# Editing a minibinder against an oomycete phytol kinase

The target is phytol kinase from Oomycota, possibly a single domain of it.

Target sequence: MSPKRAHRGEAGISENEVRALLLGKDGNLTRDFEAVLTRLFISFLEKPTDKSLTQNRLRDFSKICNDGKPFSDEEITEIQTYFQCDENKGLTLKGFKDMYHTQSSAEPLETWRDMKKLGFNDELINKREASQRCRVCKAPAVLVCSRCKRVRYCGADCQKQDWKGSHKQKCKPSVV

Starting binder: SREEKIRRLERMERLVSRYRANVEAWLRRNYGRPGSAPSRETVERLRKGLEWLESRARRLRREL

The predicted pose of the binder on its target:
Amino acid sequence: MSPKRAHRGEAGISENEVRALLLGKDGNLTRDFEAVLTRLFISFLEKPTDKSLTQNRLRDFSKICNDGKPFSDEEITEIQTYFQCDENKGLTLKGFKDMYHTQSSAEPLETWRDMKKLGFNDELINKREASQRCRVCKAPAVLVCSRCKRVRYCGADCQKQDWKGSHKQKCKPSVV
Amino acid sequence: SREEKIRRLERMERLVSRYRANVEAWLRRNYGRPGSAPSRETVERLRKGLEWLESRARRLRREL
Repeated sequence: MSPKRAHRGEAGISENEVRALLLGKDGNLTRDFEAVLTRLFISFLEKPTDKSLTQNRLRDFSKICNDGKPFSDEEITEIQTYFQCDENKGLTLKGFKDMYHTQSSAEPLETWRDMKKLGFNDELINKREASQRCRVCKAPAVLVCSRCKRVRYCGADCQKQDWKGSHKQKCKPSVV
Repeated sequence: SREEKIRRLERMERLVSRYRANVEAWLRRNYGRPGSAPSRETVERLRKGLEWLESRARRLRREL
């Protein structure tokens, strides 16, 4: 056997590693995963101005995740029963996020399979790894912005440089 | 496959039981924490998620 070491994004990623990509320590969706879910939701709207996913769009979504097999009528009804829908029975963004929050809390590997089918697994891995390096010089980071907790730095010089550059305008206090 | 469905159902039933226990424990801890009691929306979200998972487990069992 002459195997290469398994890369986390290629195979063998553990359930705990997947869970950390999907859920924060507080049990809520990570910022990166929430952003991916929002982009997915928008990409499946029938019209850009719609606020909810129709049954047909949910079936289109499920075909990608389930090897061509769409949600059954019973599965659609379950989703509509337990997650927020609008007056037209369309699944709202909040409903879509809550559905994935529940699935990820219970079965994170099933959610990870969906992310692989949809093409987002490498993005999630890469964004988490990038967030752990200095934003300025990419060296291993030892400092974190105490205000937003979203960016890291190898030292004070890079932190000061980033603040003066673009971070001052983008930094929002971390709430929660 | 049928064997894969059976393993999935058994795993789902264990996860539902564990998820229920975790939700109940989380609610108890937050009732006792000053200034951090869970919102009604958070409680309802957790309850609805549990009910959804239970419904999925029942459906998978019927489909065996």

All structures and effects on binding described here are computed, not measured.

1. The starting binder is the first parent, and R45N shortens an arginine in its second helix that lies against target D98. Predicted affinity decreases sharply, so the edit is dropped. The mutant cannot be placed reliably on the target. Asparagine probably lacks the reach and positive charge that suit this acidic neighbour.

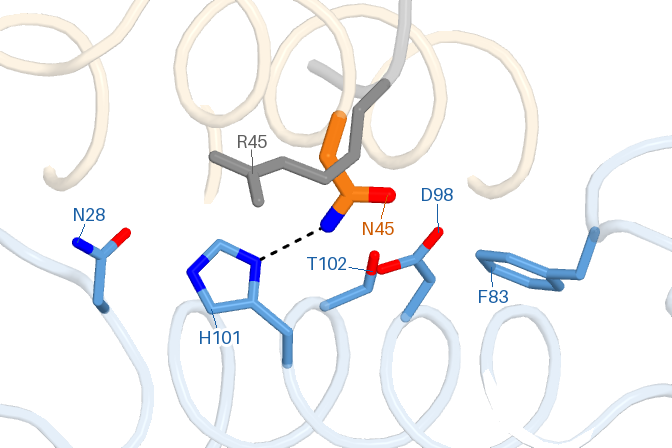
R45N near target D98, H101 and T102, with the old side chain in gray, the new one in orange and target residues in blue. Each close-up shows one of several predicted models, with close polar atoms joined by dashes; the text follows the consensus of the predictions, so the two can differ.

2. K48V and E51V replace two second-helix residues that both rest on target Y82. The result is a large predicted loss, and the parent stays. No dependable binding mode emerges. Short, beta-branched valines may cover the tyrosine poorly and weaken the helix, though this mutant does not separate the edits.

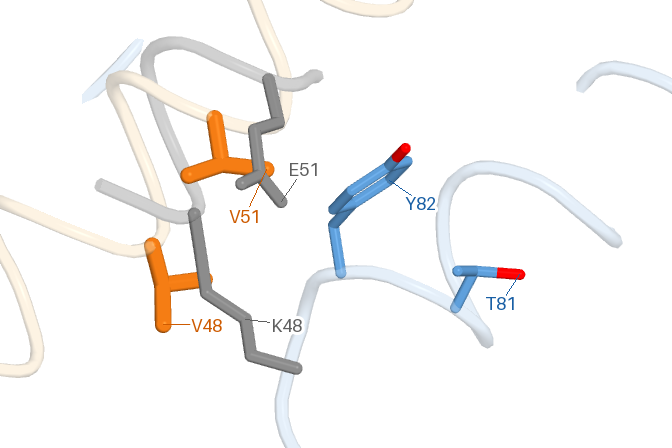
K48V and E51V beside target T81 and Y82.

3. E51W and R59Y introduce two aromatic side chains. In the parent, E51 touches target Y82, while R59 lies against target E74 and E75 and forms salt bridges with E75 and E78. The pair is predicted to be strongly deleterious and is discarded. The new contacts are uncertain. Losing the charge beside the glutamates is a plausible cause, but the bulky tryptophan may contribute.

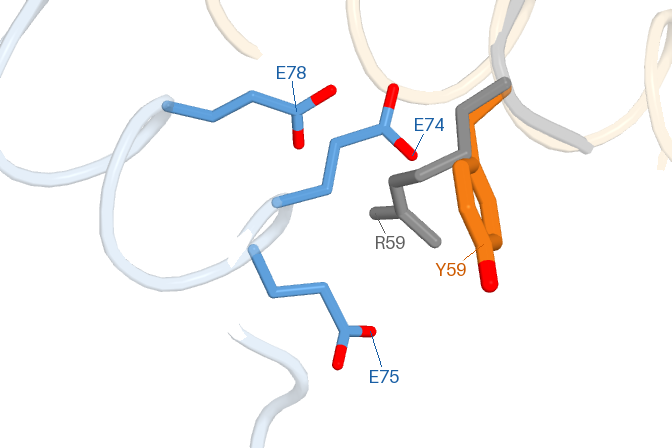
R59Y with target E74, E75 and E78, the mutant overlaid on the parent's pose.

4. R8Q changes a first-helix residue with no lasting target contact, and G49Y a second-helix glycine that only grazes target T102. Together they are expected to reduce affinity greatly, and neither is kept. The complex is poorly defined. A tyrosine may not fit where glycine lets the helix approach the target, although an effect of R8Q cannot be excluded.

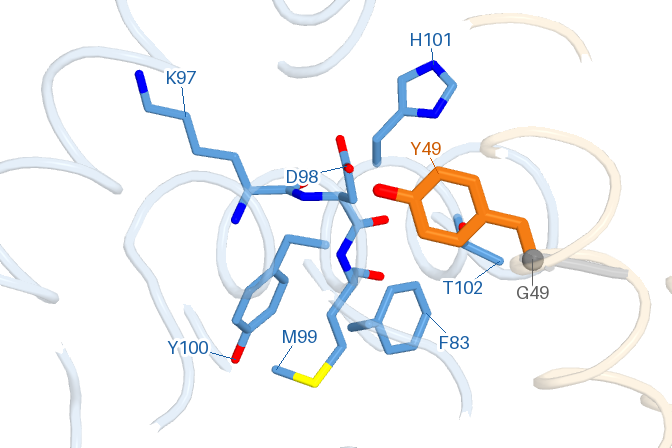
G49Y superimposed on the parent's pose, near target F83, D98, M99 and T102.

5. L53E puts a carboxylate in place of a second-helix leucine that sits against target T102 and A106. Predicted affinity falls steeply, so leucine stays. The glutamate's partners cannot be assigned. The likely cost is exchanging a nonpolar contact for a polar group that must shed water to fit.

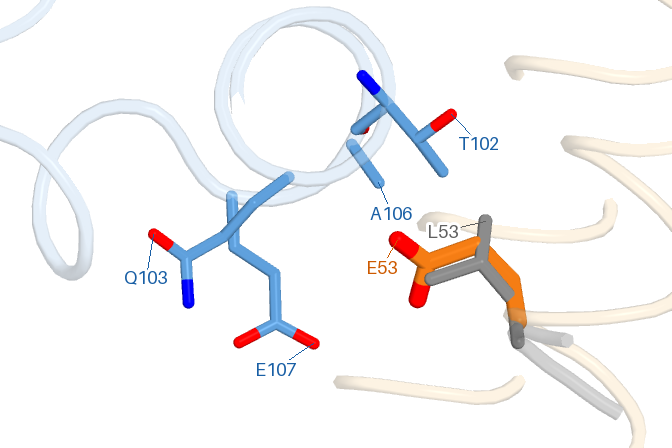
L53E among target T102, Q103, A106 and E107.

6. R59P replaces the binder arginine that pairs with target E75 and E78. A large predicted loss follows, and the parent is unchanged. The mutant has no trustworthy orientation on the target. Proline cannot make those salt bridges, and with no backbone amide hydrogen it may also distort the second helix.

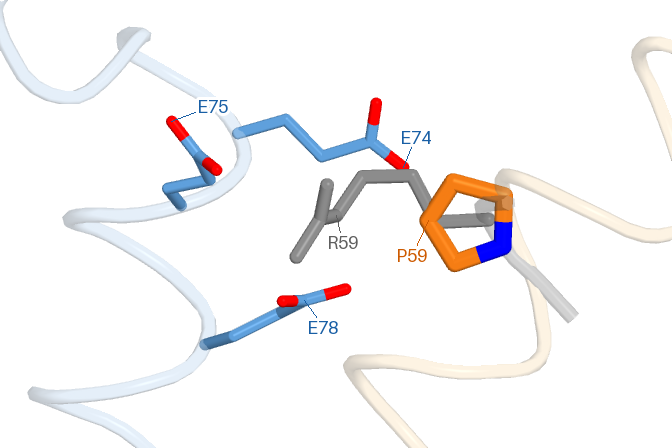
R59P laid onto the parent's pose, facing target E74, E75 and E78.

7. R59E reverses the charge of the same arginine, which faces target E74, E75 and E78. The edit is predicted to be highly deleterious and is set aside. Its contacts remain unresolved. Glutamate suits a helix well, so lost salt bridges and repulsion from the acidic patch are likelier causes than a damaged backbone.

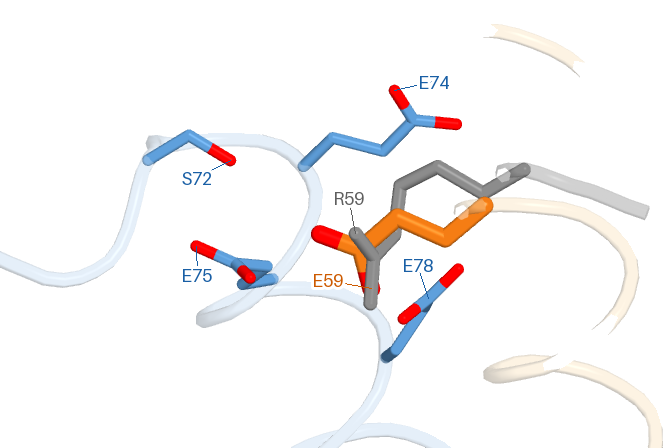
R59E in the parent's pose, with target S72, E74, E75 and E78.

8. E51I alters the binder's contact with target Y82, and L53Q its contact with target T102 and A106. Predicted affinity decreases substantially, and both edits are dropped. No convincing complex forms. Glutamine, like glutamate, may be too polar for binder position 53, but the beta-branched isoleucine could also be responsible.

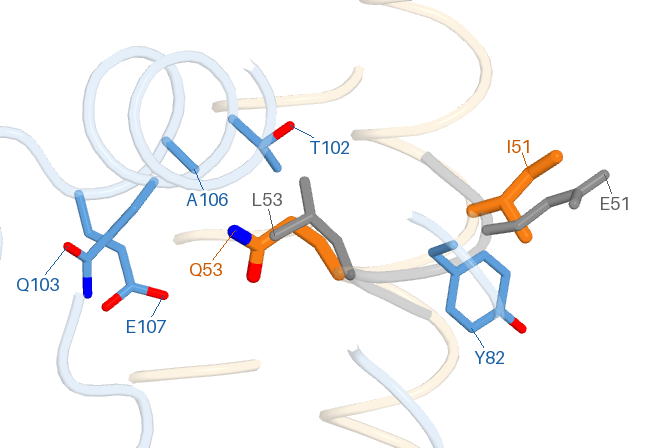
E51I and L53Q with target Y82, T102, Q103 and A106.

9. W52M and R62H both fall in the second helix. The parent's W52 nestles among target E78, Y82, F83, M99 and T102, and its R62 forms a salt bridge with target E74. The combination is expected to reduce affinity severely and is not retained. Where the mutant sits is unclear. Methionine probably fills less of the pocket, and histidine is shorter than arginine and mostly uncharged, so either edit could matter.

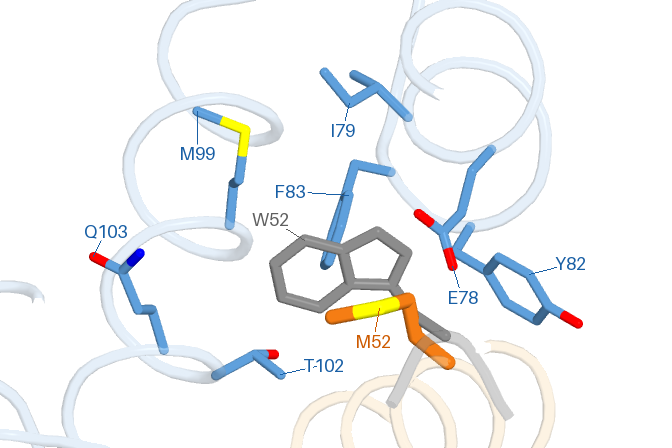
W52M surrounded by target E78, Y82, F83, M99 and T102.

10. K48Q neutralizes the binder lysine that lies along target Y82. Predicted affinity decreases, and lysine stays. The loss is milder than the preceding ones, though the binding mode is again doubtful. Lysine's long aliphatic stem and positive tip may suit the aromatic ring better than a shorter, neutral side chain does.

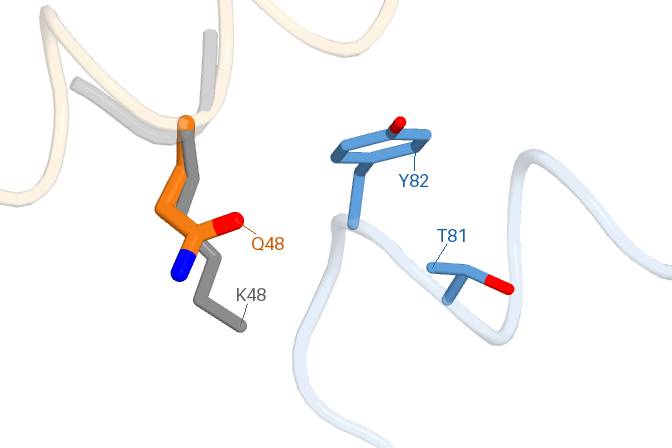
K48Q next to target T81 and Y82.

11. R56Q changes a second-helix arginine that makes only glancing contact with target E78, Q103 and E107. The predicted loss is large, and the edit is rejected. No reliable interface is found, and the parent's faint contacts do not explain so great an effect. Longer-range attraction between the arginine and the nearby glutamates is one possibility.

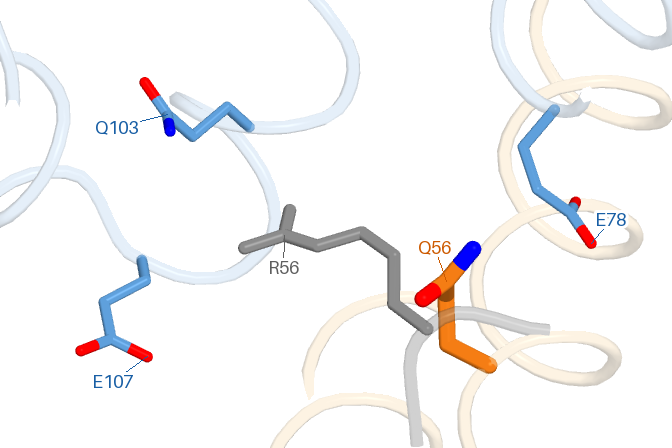
R56Q near target E78, Q103 and E107.

12. W52Q replaces the binder tryptophan enclosed by target E78, Y82, F83, M99 and T102. Predicted affinity drops far below that of the parent, which is retained. The mutant finds no well-defined seat. This single edit suggests that the largely hydrophobic pocket needs a broad nonpolar surface, which a small amide cannot supply.

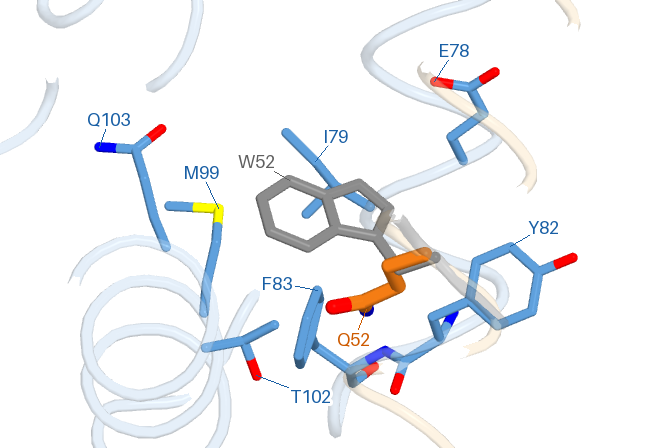
W52Q overlaid on the parent's pose, among target E78, Y82, F83, M99 and T102.

13. R11M replaces a first-helix arginine that forms a salt bridge with target E107. The edit is predicted to be deleterious and is not carried forward. The methionine's contacts cannot be established. It keeps much of arginine's length, so the missing charge is the likely cause.

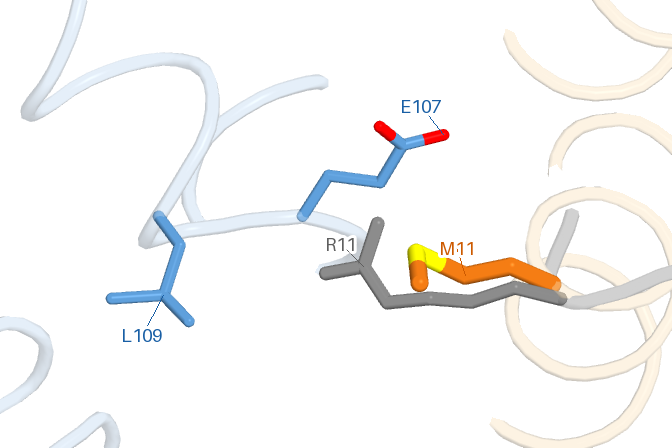
R11M placed in the parent's pose, beside target E107 and L109.

14. R56M puts a long nonpolar side chain where the parent's arginine brushes target E78, Q103 and E107. This is expected to reduce affinity markedly, so arginine remains. The modelled arrangement is too uncertain to supply an explanation. Since polar and nonpolar neutral replacements both fare poorly, positive charge may be what binder position 56 contributes.

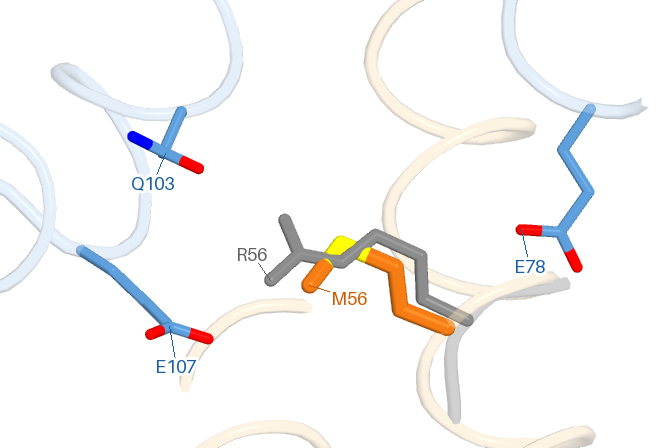
R56M superimposed on the parent's pose, with target E78, Q103 and E107.

15. E51D shortens a binder side chain touching target Y82, and R59F replaces the arginine paired with target E75 and E78. The mutant shows a heavy predicted loss and is discarded. It cannot be positioned with confidence. Every replacement of binder R59 so far removes its salt bridges and accompanies a loss, though here aspartate's weak helix preference may add to the cost.

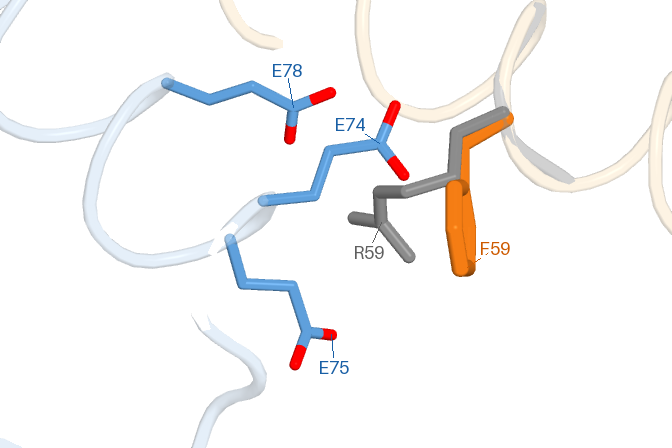
R59F laid onto the parent's pose, near target E74, E75 and E78.

16. E51V, now made alone, replaces the binder glutamate that rests on target Y82. Predicted affinity decreases greatly, and the parent stands. No clear binding geometry results. This edit is therefore enough for a large loss without K48V, perhaps because valine reaches the ring less well or destabilizes the helix next to binder W52.

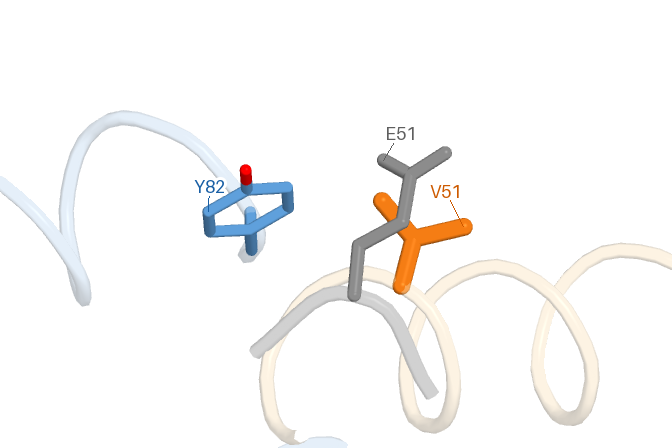
E51V beside target Y82.

17. S55A removes the hydroxyl of a second-helix serine that hydrogen-bonds to target E78 and touches target Y82. Predicted affinity increases sharply, and this mutant becomes the parent. Binder A55 keeps the contact with the tyrosine and gives up the hydrogen bond. Alanine favors a helix more than serine does and is easier to bury against an aromatic ring, which probably outweighs the lost bond.

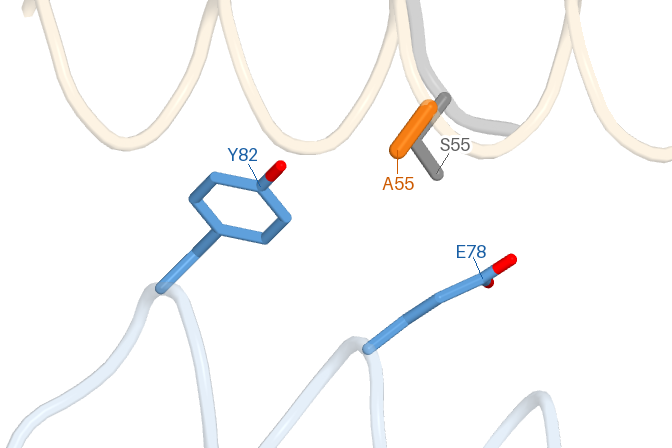
S55A with target E78 and Y82.

18. W26F and E51Q are made on the parent carrying S55A. Its W26, in the first helix, has no persistent target contact, while its E51 lies against target Y82. The pair is predicted to be beneficial, and both edits are kept. Binder F26 likewise makes no regular contact, and Q51 still meets the tyrosine, so the contacts at these positions do not explain the gain. Glutamine preserves glutamate's length while removing a negative charge near an acidic surface, which may help, but neither edit can be credited alone.

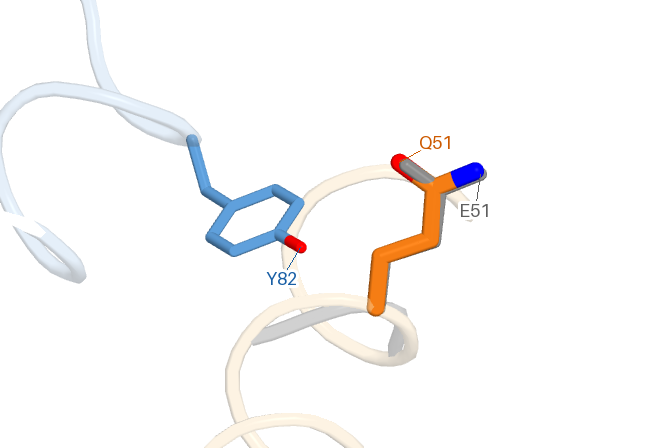
E51Q beside target Y82.

The best design overall carries W26F, E51Q and S55A. It shows a large predicted gain over the starting binder, and its interface is modelled with confidence.

Final binder: SREEKIRRLERMERLVSRYRANVEAFLRRNYGRPGSAPSRETVERLRKGLQWLEARARRLRREL

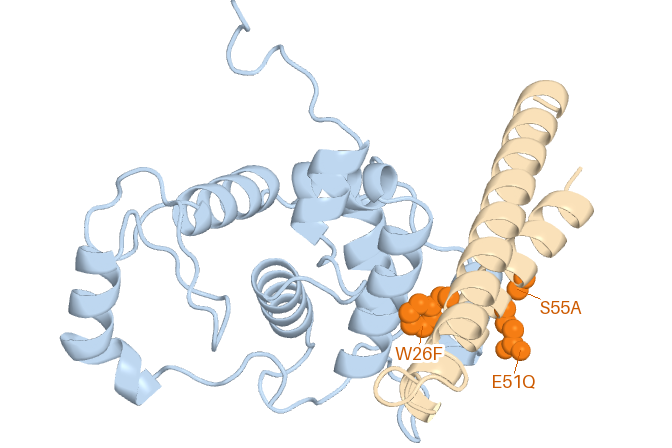
The whole final complex, with the target in pale blue, the binder in pale orange and the side chains changed by W26F, E51Q and S55A as orange spheres.

Against this target, the predictions favor a helix with a nonpolar centre and positive charges on either side. The centre is binder W52, whose large ring sits among target E78, Y82, F83, M99 and T102, supported by the hydrophobic binder L53 on target T102. Around target Y82, the favored binder residues are a long lysine at 48, a small alanine at 55 and a side chain of glutamate's length at 51. The best design has glutamine there, although that edit is tested only together with W26F.

The target's acidic residues favor arginines on the binder. R59 pairs with target E75 and E78, and binder R45 lies on target D98 and, in the final model, hydrogen-bonds to target H101. Binder R11 and R56 also appear worth keeping: replacing either lowers the starting binder's predicted affinity, even though neither is a steady contact in the final model. Other contacts are modelled but not tested individually. These include salt bridges from binder R62 to target E74 and from binder E41 to target K94, and binder L15, R18 and Y19 along target S105 to E107. Binder E63 remains close to the like-charged target E74, with unknown effect.

The predictions argue against neutralizing or reversing the tested positive charges, putting polar residues at binder positions 52 or 53, and placing valine at 51 or proline at 59. A bulky residue at binder position 49 is also suspect, though the evidence comes from a double mutant. An interface hydrogen bond need not always be preserved: at binder position 55, a small nonpolar side chain is favored over the serine that makes one.